# Fitting a minibinder to a charged face of a Leptospira antitoxin

How do you grip a surface that is already comfortable in water? This site, on the antitoxin component of a Leptospira toxin-antitoxin system, is mostly helical and crowded with acidic and basic side chains, with aromatic and aliphatic ones scattered between them. Covering a charge costs it some of its water, so a binder has to offer something in return.

The target: MSEEIYERFEFIQESIVIIQTRFEKIKFPDDLINSNDGITILDSIAMRIQAIGDNIKSVVKLDDKFLNKYPDTDWEKIMKMRDVISHHYEGLDHEIIFNICKNKIPELKQSVEFILKLRNGV

The starting design, a 94-residue minibinder: RLLTREERRRVRREVRAALDAGDEERAFEIIEDVFVPAGGEDGFDNAFDLLQRLRAYRRPRAIAGLAARLADLIERNGPDLRLDRMYLREIARR

Computed backbone of the complex, before any changes:
Amino acid sequence: MSEEIYERFEFIQESIVIIQTRFEKIKFPDDLINSNDGITILDSIAMRIQAIGDNIKSVVKLDDKFLNKYPDTDWEKIMKMRDVISHHYEGLDHEIIFNICKNKIPELKQSVEFILKLRNGV
Amino acid sequence: RLLTREERRRVRREVRAALDAGDEERAFEIIEDVFVPAGGEDGFDNAFDLLQRLRAYRRPRAIAGLAARLADLIERNGPDLRLDRMYLREIARR
Repeated sequence: MSEEIYERFEFIQESIVIIQTRFEKIKFPDDLINSNDGITILDSIAMRIQAIGDNIKSVVKLDDKFLNKYPDTDWEKIMKMRDVISHHYEGLDHEIIFNICKNKIPELKQSVEFILKLRNGV
Repeated sequence: RLLTREERRRVRREVRAALDAGDEERAFEIIEDVFVPAGGEDGFDNAFDLLQRLRAYRRPRAIAGLAARLADLIERNGPDLRLDRMYLREIARR
């Protein structure tokens, strides 16, 4: 049970690495919409953000009190990132995706690293 | 390489048409065709996006079956994707 929760955080950690690697080429929000390459990056990052939110929801399903141990992270906001991202790529707000990648993903990375370091103490 | 937005739309339409025809083998061939050339994380993302977008399509058993088959395919071709396979097997459970 807790093994399954930590595997979900490992998946989130890998998804963060993938997002950050893809985001390396992006300097300005409009880089995500100026070219086919930019749009492809935008779509791929959106997929991983959705997967991150889905996996946090799965943690809550497995143990609805687990995230209460880490209150410095706004887990509701992270789950809502999935809901804000459109089911259709045409409706993606590239400025919101840029902000998530620039500001939210580094914060989530630190939280996930902390949780994974404490795995044996729980 | 990652599929472009137009390629993703086309592939989604093709898989839906195959599922509507009851041709689950054709649906999986299409998924395999988006995974195998890229492989790795890009191949997973190409195939996973397709499954993710189809989840609302009202064929949950077919989608679960496709996810299970994709997880098996990745196991043969991508040891670096252990956690991605785990996630696909969760989707494959009803």

Every structure and every change in binding here is a prediction, not a measurement. Each round mutates the baseline, the best design so far, and mutations always refer to the binder.

At the start, the binder's N-terminal loop and helix 1 lie near target T40, D43 and Y89. Helix 3 faces target R22, R48 and Y89, and helix 5 runs past target E7, F11 and N55.

## 1. M86F

Binder M86, in helix 5, packs against target E7. With phenylalanine there, the binder is predicted to bind about as well as before, so the baseline stays.

The ring only grazes E7, and binder Y87 loses touch with target N55. Extra bulk seems to buy nothing here.

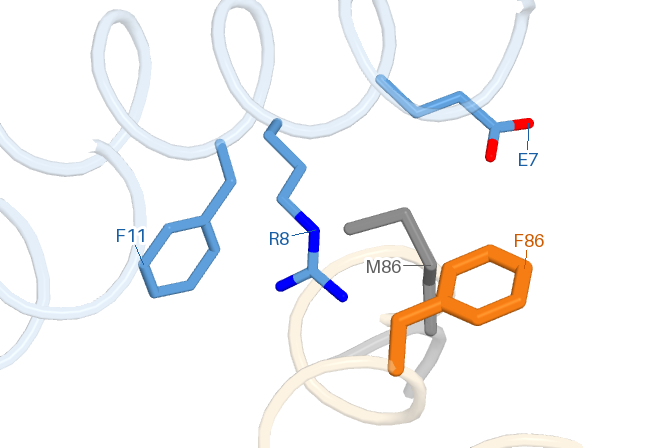
M86F near target E7, R8 and F11, with the old side chain in gray, the new in orange and target residues in blue. Here and below, any dashes link polar atoms that lie close in one sampled model; some don't hold up in repeat predictions, and the text doesn't count them.

## 2. T4V/R8G/Y87W

Binder T4 and R8 only brush target T40 and Y89, respectively. Binder Y87 sits against target F11, A51, D54 and N55, hydrogen bonding to D54. The predicted result is a large regression from the baseline.

The variant cannot be placed reliably on the target. Tryptophan may be too big for the site, or glycine may loosen helix 1, but the three changes cannot be separated.

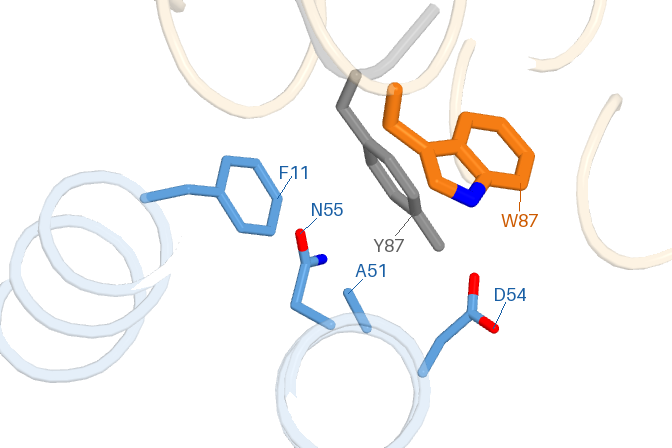
Y87W, overlaid on the earlier pose, with target F11, A51, D54 and N55.

## 3. T4D/R9I

Binder T4, in the opening loop, skims target T40, while R9 in helix 1 forms a salt bridge with target E90. In the predicted comparison, the advantage goes to the variant, which becomes the baseline.

D4 hydrogen bonds to target N36, and I9 lies against target Y89. Binder R12 also reaches the backbone of target H87. The new hydrogen bond and nonpolar contact may together outweigh the lost salt bridge, though neither mutation is tested alone.

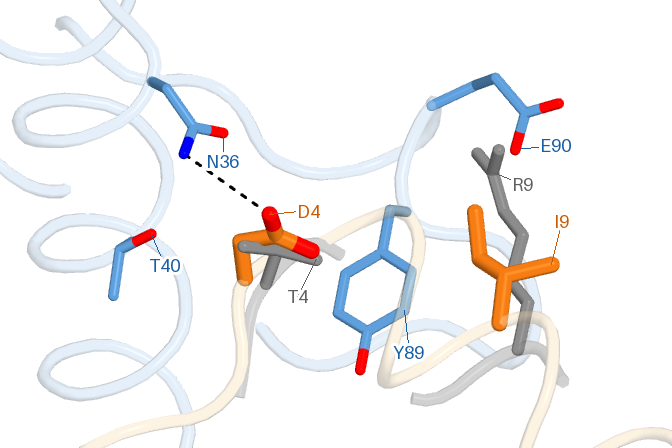
T4D and R9I with target N36, T40, Y89 and E90.

## 4. R12Y

Binder R12, in helix 1, donates that hydrogen bond to the backbone of target H87. With tyrosine in its place, the binder is predicted to bind more readily, and the mutation is carried forward.

Y12 makes no lasting contact with the target, and binder R53 loses its contact with target I85. The contacts do not explain this gain.

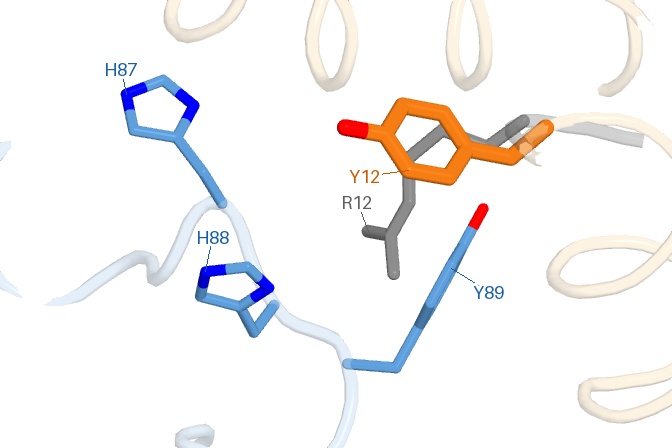
R12Y beside target H87, H88 and Y89.

## 5. R5Q/E90R

Binder R5, in helix 1, rests on target I39 and Y89 and pairs with D43. Binder E90, in helix 5, pairs with target R8 and hydrogen bonds to S58, though it also lies near target D54. The prediction is a large step down from the baseline.

No dependable binding pose emerges. Both mutations remove a salt bridge, and E90R could also put a positive charge beside target R8. Either might be responsible.

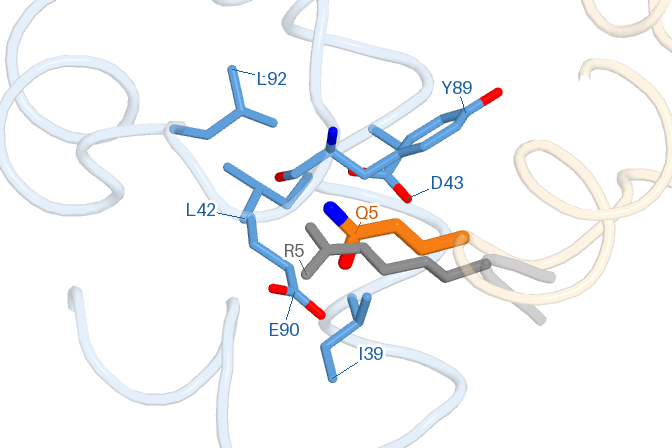
R5Q, overlaid on the earlier pose, near target I39, D43 and Y89.

## 6. E41L

Binder E41, in helix 3, leans on target I18. Against the leucine variant, the baseline has the predicted advantage.

L41 still touches I18, while elsewhere binder A56 leaves target H87, and binder R94 trades its salt bridge with target D54 for a place near target K61. Leucine looks like a natural partner for isoleucine, but I18 has charged neighbors that may suit glutamate better.

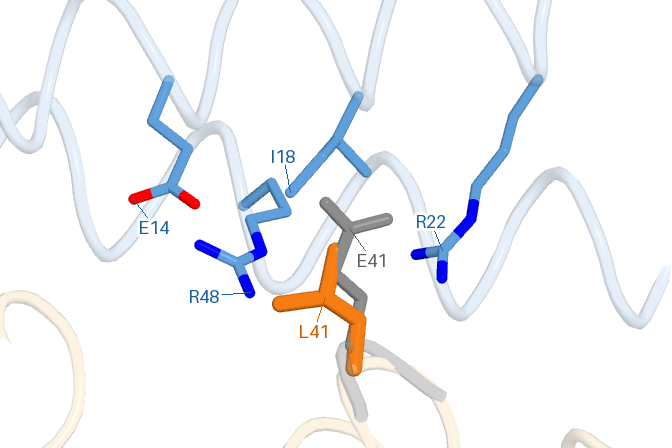
E41L with target E14, I18, R22 and R48.

## 7. R53A

Binder R53, in helix 3, lies against target Y89 and hydrogen bonds to the backbone of target S86. Trimmed to alanine, the binder is predicted to bind less readily.

A53 has no stable contact with the target, and binder A56 slips off target H87. Arginine offers both a long surface to lay against a ring and a hydrogen-bonding tip, and a methyl group probably replaces neither.

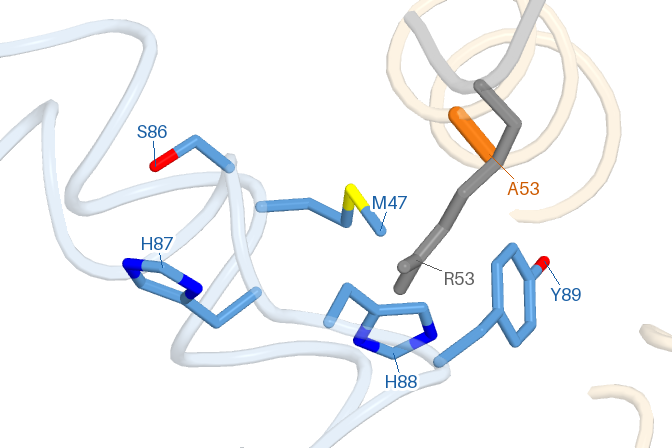
R53A near target S86, H87 and Y89.

## 8. L83R

Binder L83, in helix 5, touches target F11 and three glutamates: E7, E10 and E14. Arginine here is a predicted regression from the baseline.

R83 forms salt bridges with E10 and E14 and still touches F11, but loses E7. Binder A56 again leaves target H87. The new ion pairs may not repay the cost of dehydrating and immobilizing a long charged side chain.

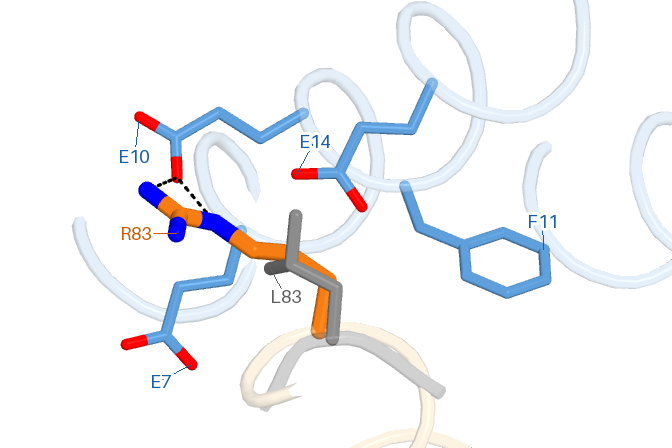
L83R with target E7, E10, F11 and E14.

## 9. D20A/L83A/M86L

Binder D20, in helix 1, has no regular target contact. L83 covers target E7, E10, F11 and E14, and M86 meets E7. The predicted advantage lies with the variant, and all three mutations join the baseline.

A20 remains off the interface, A83 still touches E10, F11 and E14, and L86 keeps E7. Binder F44 now reaches target F11, and binder R55 pairs with target D54. Binder Y87 gains target R8 but gives up A51 and its hydrogen bond to D54. A smaller residue at 83 may let the helices settle differently around F11, though the credit belongs to the set.

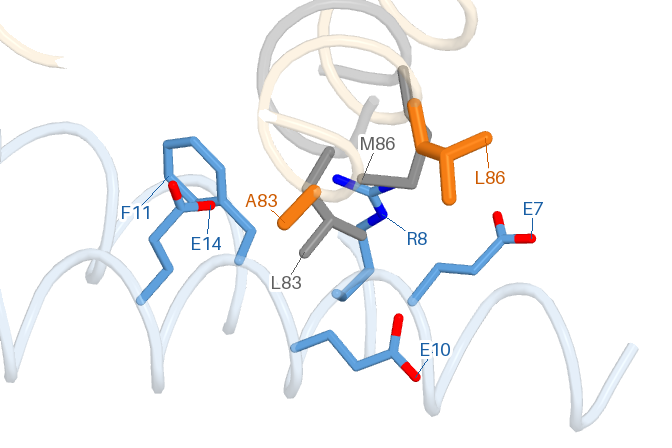
L83A and M86L with target E7, R8, E10, F11 and E14.

## 10. D45S/Q52F/R82H

In helix 3, binder D45 bridges target R22 and R48 and touches M47, while Q52 grazes target Q50 and D54. In helix 5, R82 pairs with target E10. The mutated binder is predicted to bind far less readily.

S45 hardly reaches R22, and H82 loses steady contact. F52 does settle against Q50 and D54, but these are polar partners for a phenyl ring. The lost salt bridges are a plausible cause, with no single mutation isolated.

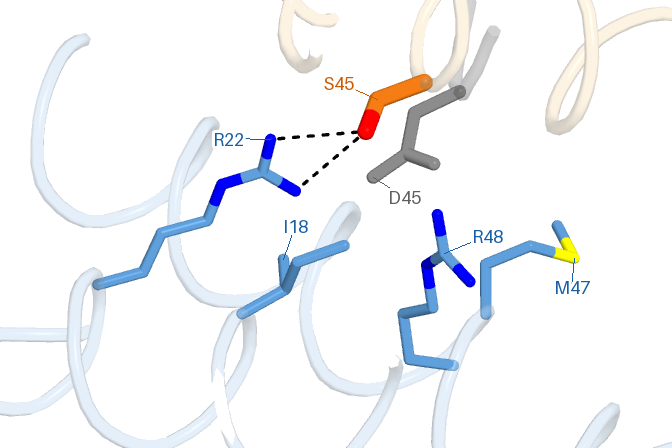
D45S with target I18, R22, M47 and R48.

## 11. E41W/R55M

In the current baseline, binder E41 touches target I18 and pairs with R48, despite lying near E14. Binder R55, also in helix 3, pairs with target D54. The prediction is a large regression.

W41 keeps only I18, and M55 finds no consistent partner. Both swaps replace a paired charge with a hydrophobic group, which may leave the target's charges poorly compensated.

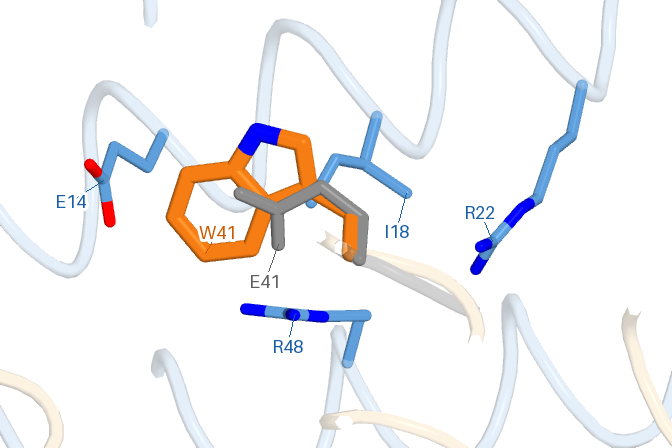
E41W with target E14, I18, R22 and R48.

## 12. E41L/L86M

Binder E41 contacts target I18 and R48, and L86 rests on target E7. The comparison gives the baseline a large predicted advantage.

L41 holds I18 without the salt bridge, and the restored methionine just skims E7. Binder F44 also loses target F11. Losing the charge at 41 is a likely contributor, although this pair alone cannot show it.

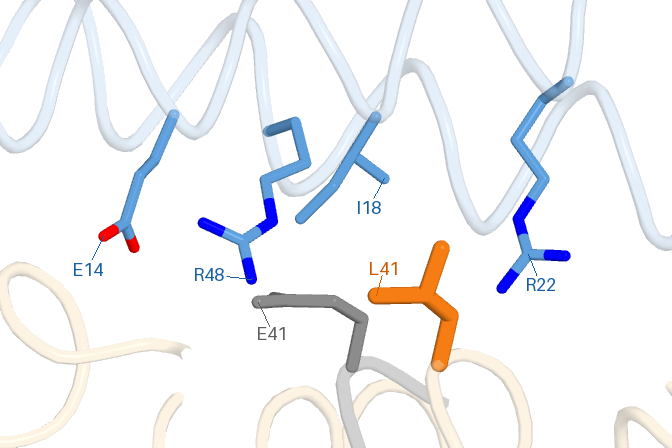
E41L near target E14, I18, R22 and R48.

## 13. D42K/Y87N

Binder D42, in helix 3, pairs with target R22, and binder Y87 nestles against target R8, F11 and N55. With both replaced, the binder is predicted to bind much less readily.

The model finds no convincing arrangement for the complex. Lysine would face a like charge in R22, and asparagine lacks tyrosine's broad ring, so either could do the damage.

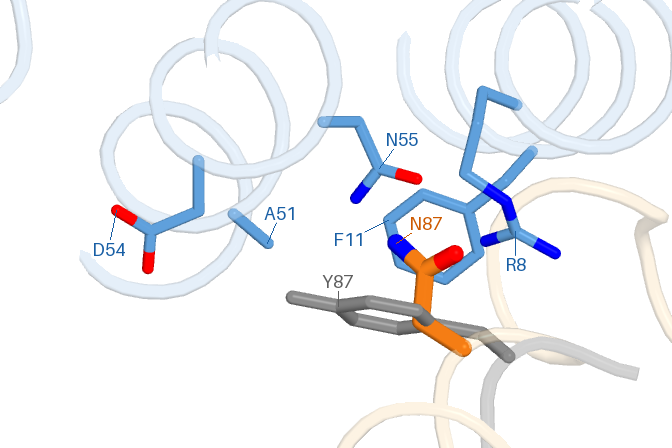
Y87N, overlaid on the earlier pose, near target R8, F11 and N55.

## 14. E41L

This repeats round 6 on the current baseline, where binder E41 pairs with target R48 as well as touching I18. The predicted result is a large regression.

L41 keeps I18 alone. Binder D45 also loses target R48 and M47, and binder F44 loses target F11. So this mutation is costly even without L86M. The glutamate appears to help hold helix 3 in place, and its added salt bridge may explain why the penalty exceeds that of round 6.

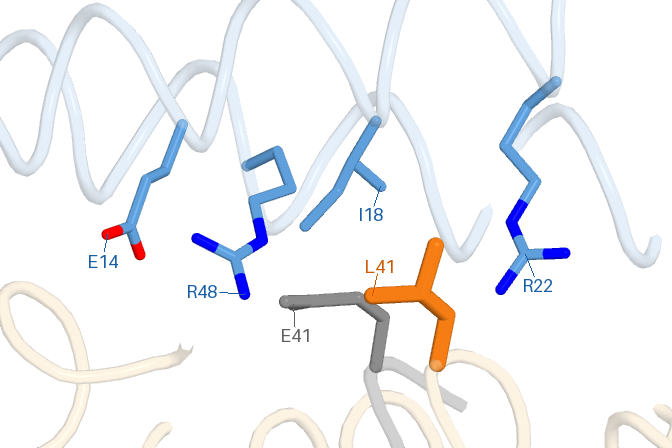
E41L among target E14, I18, R22 and R48.

## 15. Y87A

Binder Y87 spreads its ring across target R8, F11 and N55. Against alanine, the predicted advantage goes to the baseline by a wide margin.

This single change leaves no trustworthy pose, which suggests that Y87 is an anchor. Its shape may matter as much as its size, since the variant carrying tryptophan also lost its pose, albeit with other mutations present.

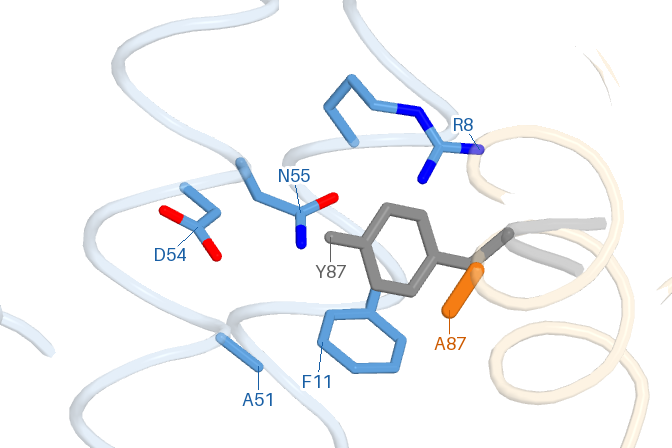
Y87A, overlaid on the earlier pose, near target R8, F11 and N55.

## 16. R53D/I74A/I91A

Binder R53 both lies against target Y89 and hydrogen bonds to it. I74 in helix 4 and I91 in helix 5 make no sustained target contact. The variant is predicted to bind far less readily.

Its placement on the target is uncertain. Aspartate is probably too short to stand in for arginine, in keeping with round 7, but removing two isoleucines could also weaken the binder's own fold.

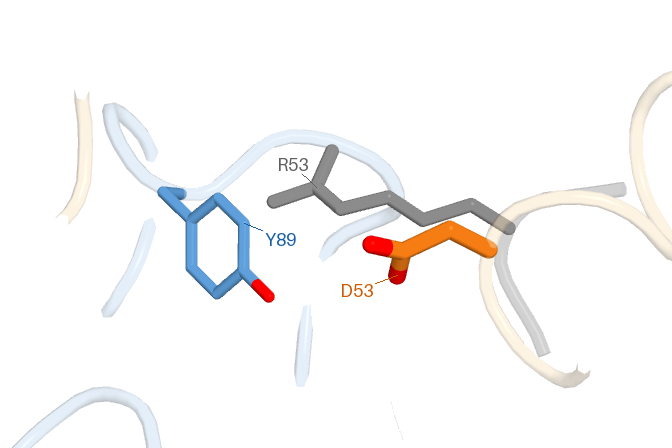
R53D, overlaid on the earlier pose, beside target Y89.

## 17. R5E/E41V

Binder R5 touches target I39 and Y89 and pairs with D43, while E41 touches target I18 and pairs with R48. The prediction is a steep fall from the baseline.

No pose can be assigned with confidence. E5 would bring a negative charge toward D43, and valine cannot pair with R48. Since replacing E41 can be costly by itself, this says little about position 5 alone.

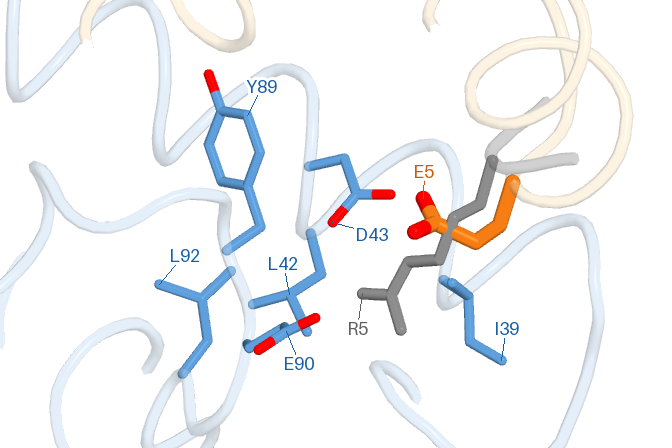
R5E near target I39, D43 and Y89.

## 18. R5S/D42Q/Y87L

Binder R5 pairs with target D43, D42 pairs with target R22, and Y87 covers target R8, F11 and N55. The baseline comes out far ahead in predicted binding.

The variant has no well-defined pose. It gives up two charges and an aromatic ring, potentially loosening all three contacting helices at once.

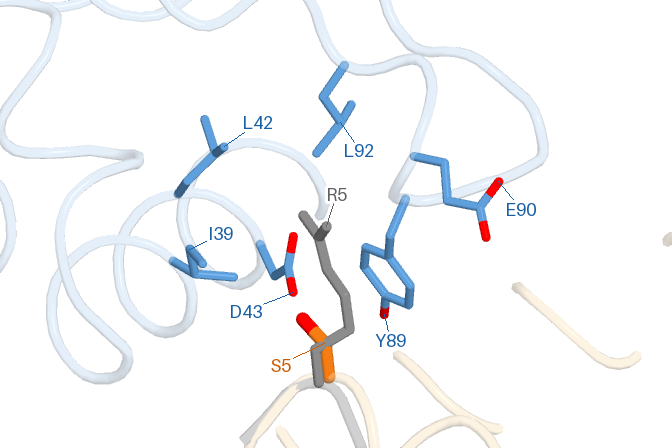
R5S, overlaid on the earlier pose, near target I39, D43 and Y89.

## What this target wants

The best design comes from round 9 and carries T4D/R9I/R12Y/D20A/L83A/M86L. It is predicted to bind far better than the start, with a confidently modelled interface.

Its sequence: RLLDREERIRVYREVRAALAAGDEERAFEIIEDVFVPAGGEDGFDNAFDLLQRLRAYRRPRAIAGLAARLADLIERNGPDLRADRLYLREIARR

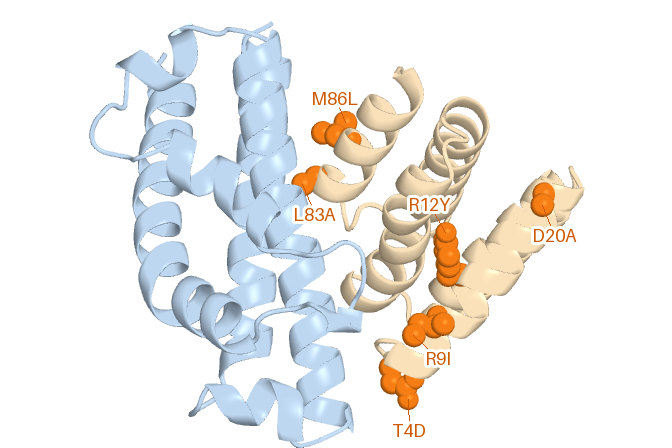
The final complex, with the target in pale blue, the binder in pale orange and side chains that differ from the start as orange spheres.

The predictions favor a binder that answers the target's charges while covering its two aromatic residues, F11 and Y89. Single mutations give the firmest support for three binder positions: tyrosine at 87 against target R8, F11 and N55, glutamate at 41 beside target I18 and R48, and arginine at 53 along target Y89. Tyrosine at 12 also helps, for no evident reason.

The other charge pairs look worth keeping, though they were only changed in combination. Binder D42 and D45 face the target's R22 and R48, while binder R5, R55 and R82 meet target D43, D54 and E10, respectively. The improving combinations also support aspartate at 4 beside target N36, isoleucine at 9, and compact nonpolar residues at 83 and 86.

The predictions argue against making position 41 hydrophobic, shrinking 53 or 87, or reversing a paired charge. They also warn against adding a charge just because partners are nearby: arginine at 83 makes two new salt bridges and is still predicted to weaken binding.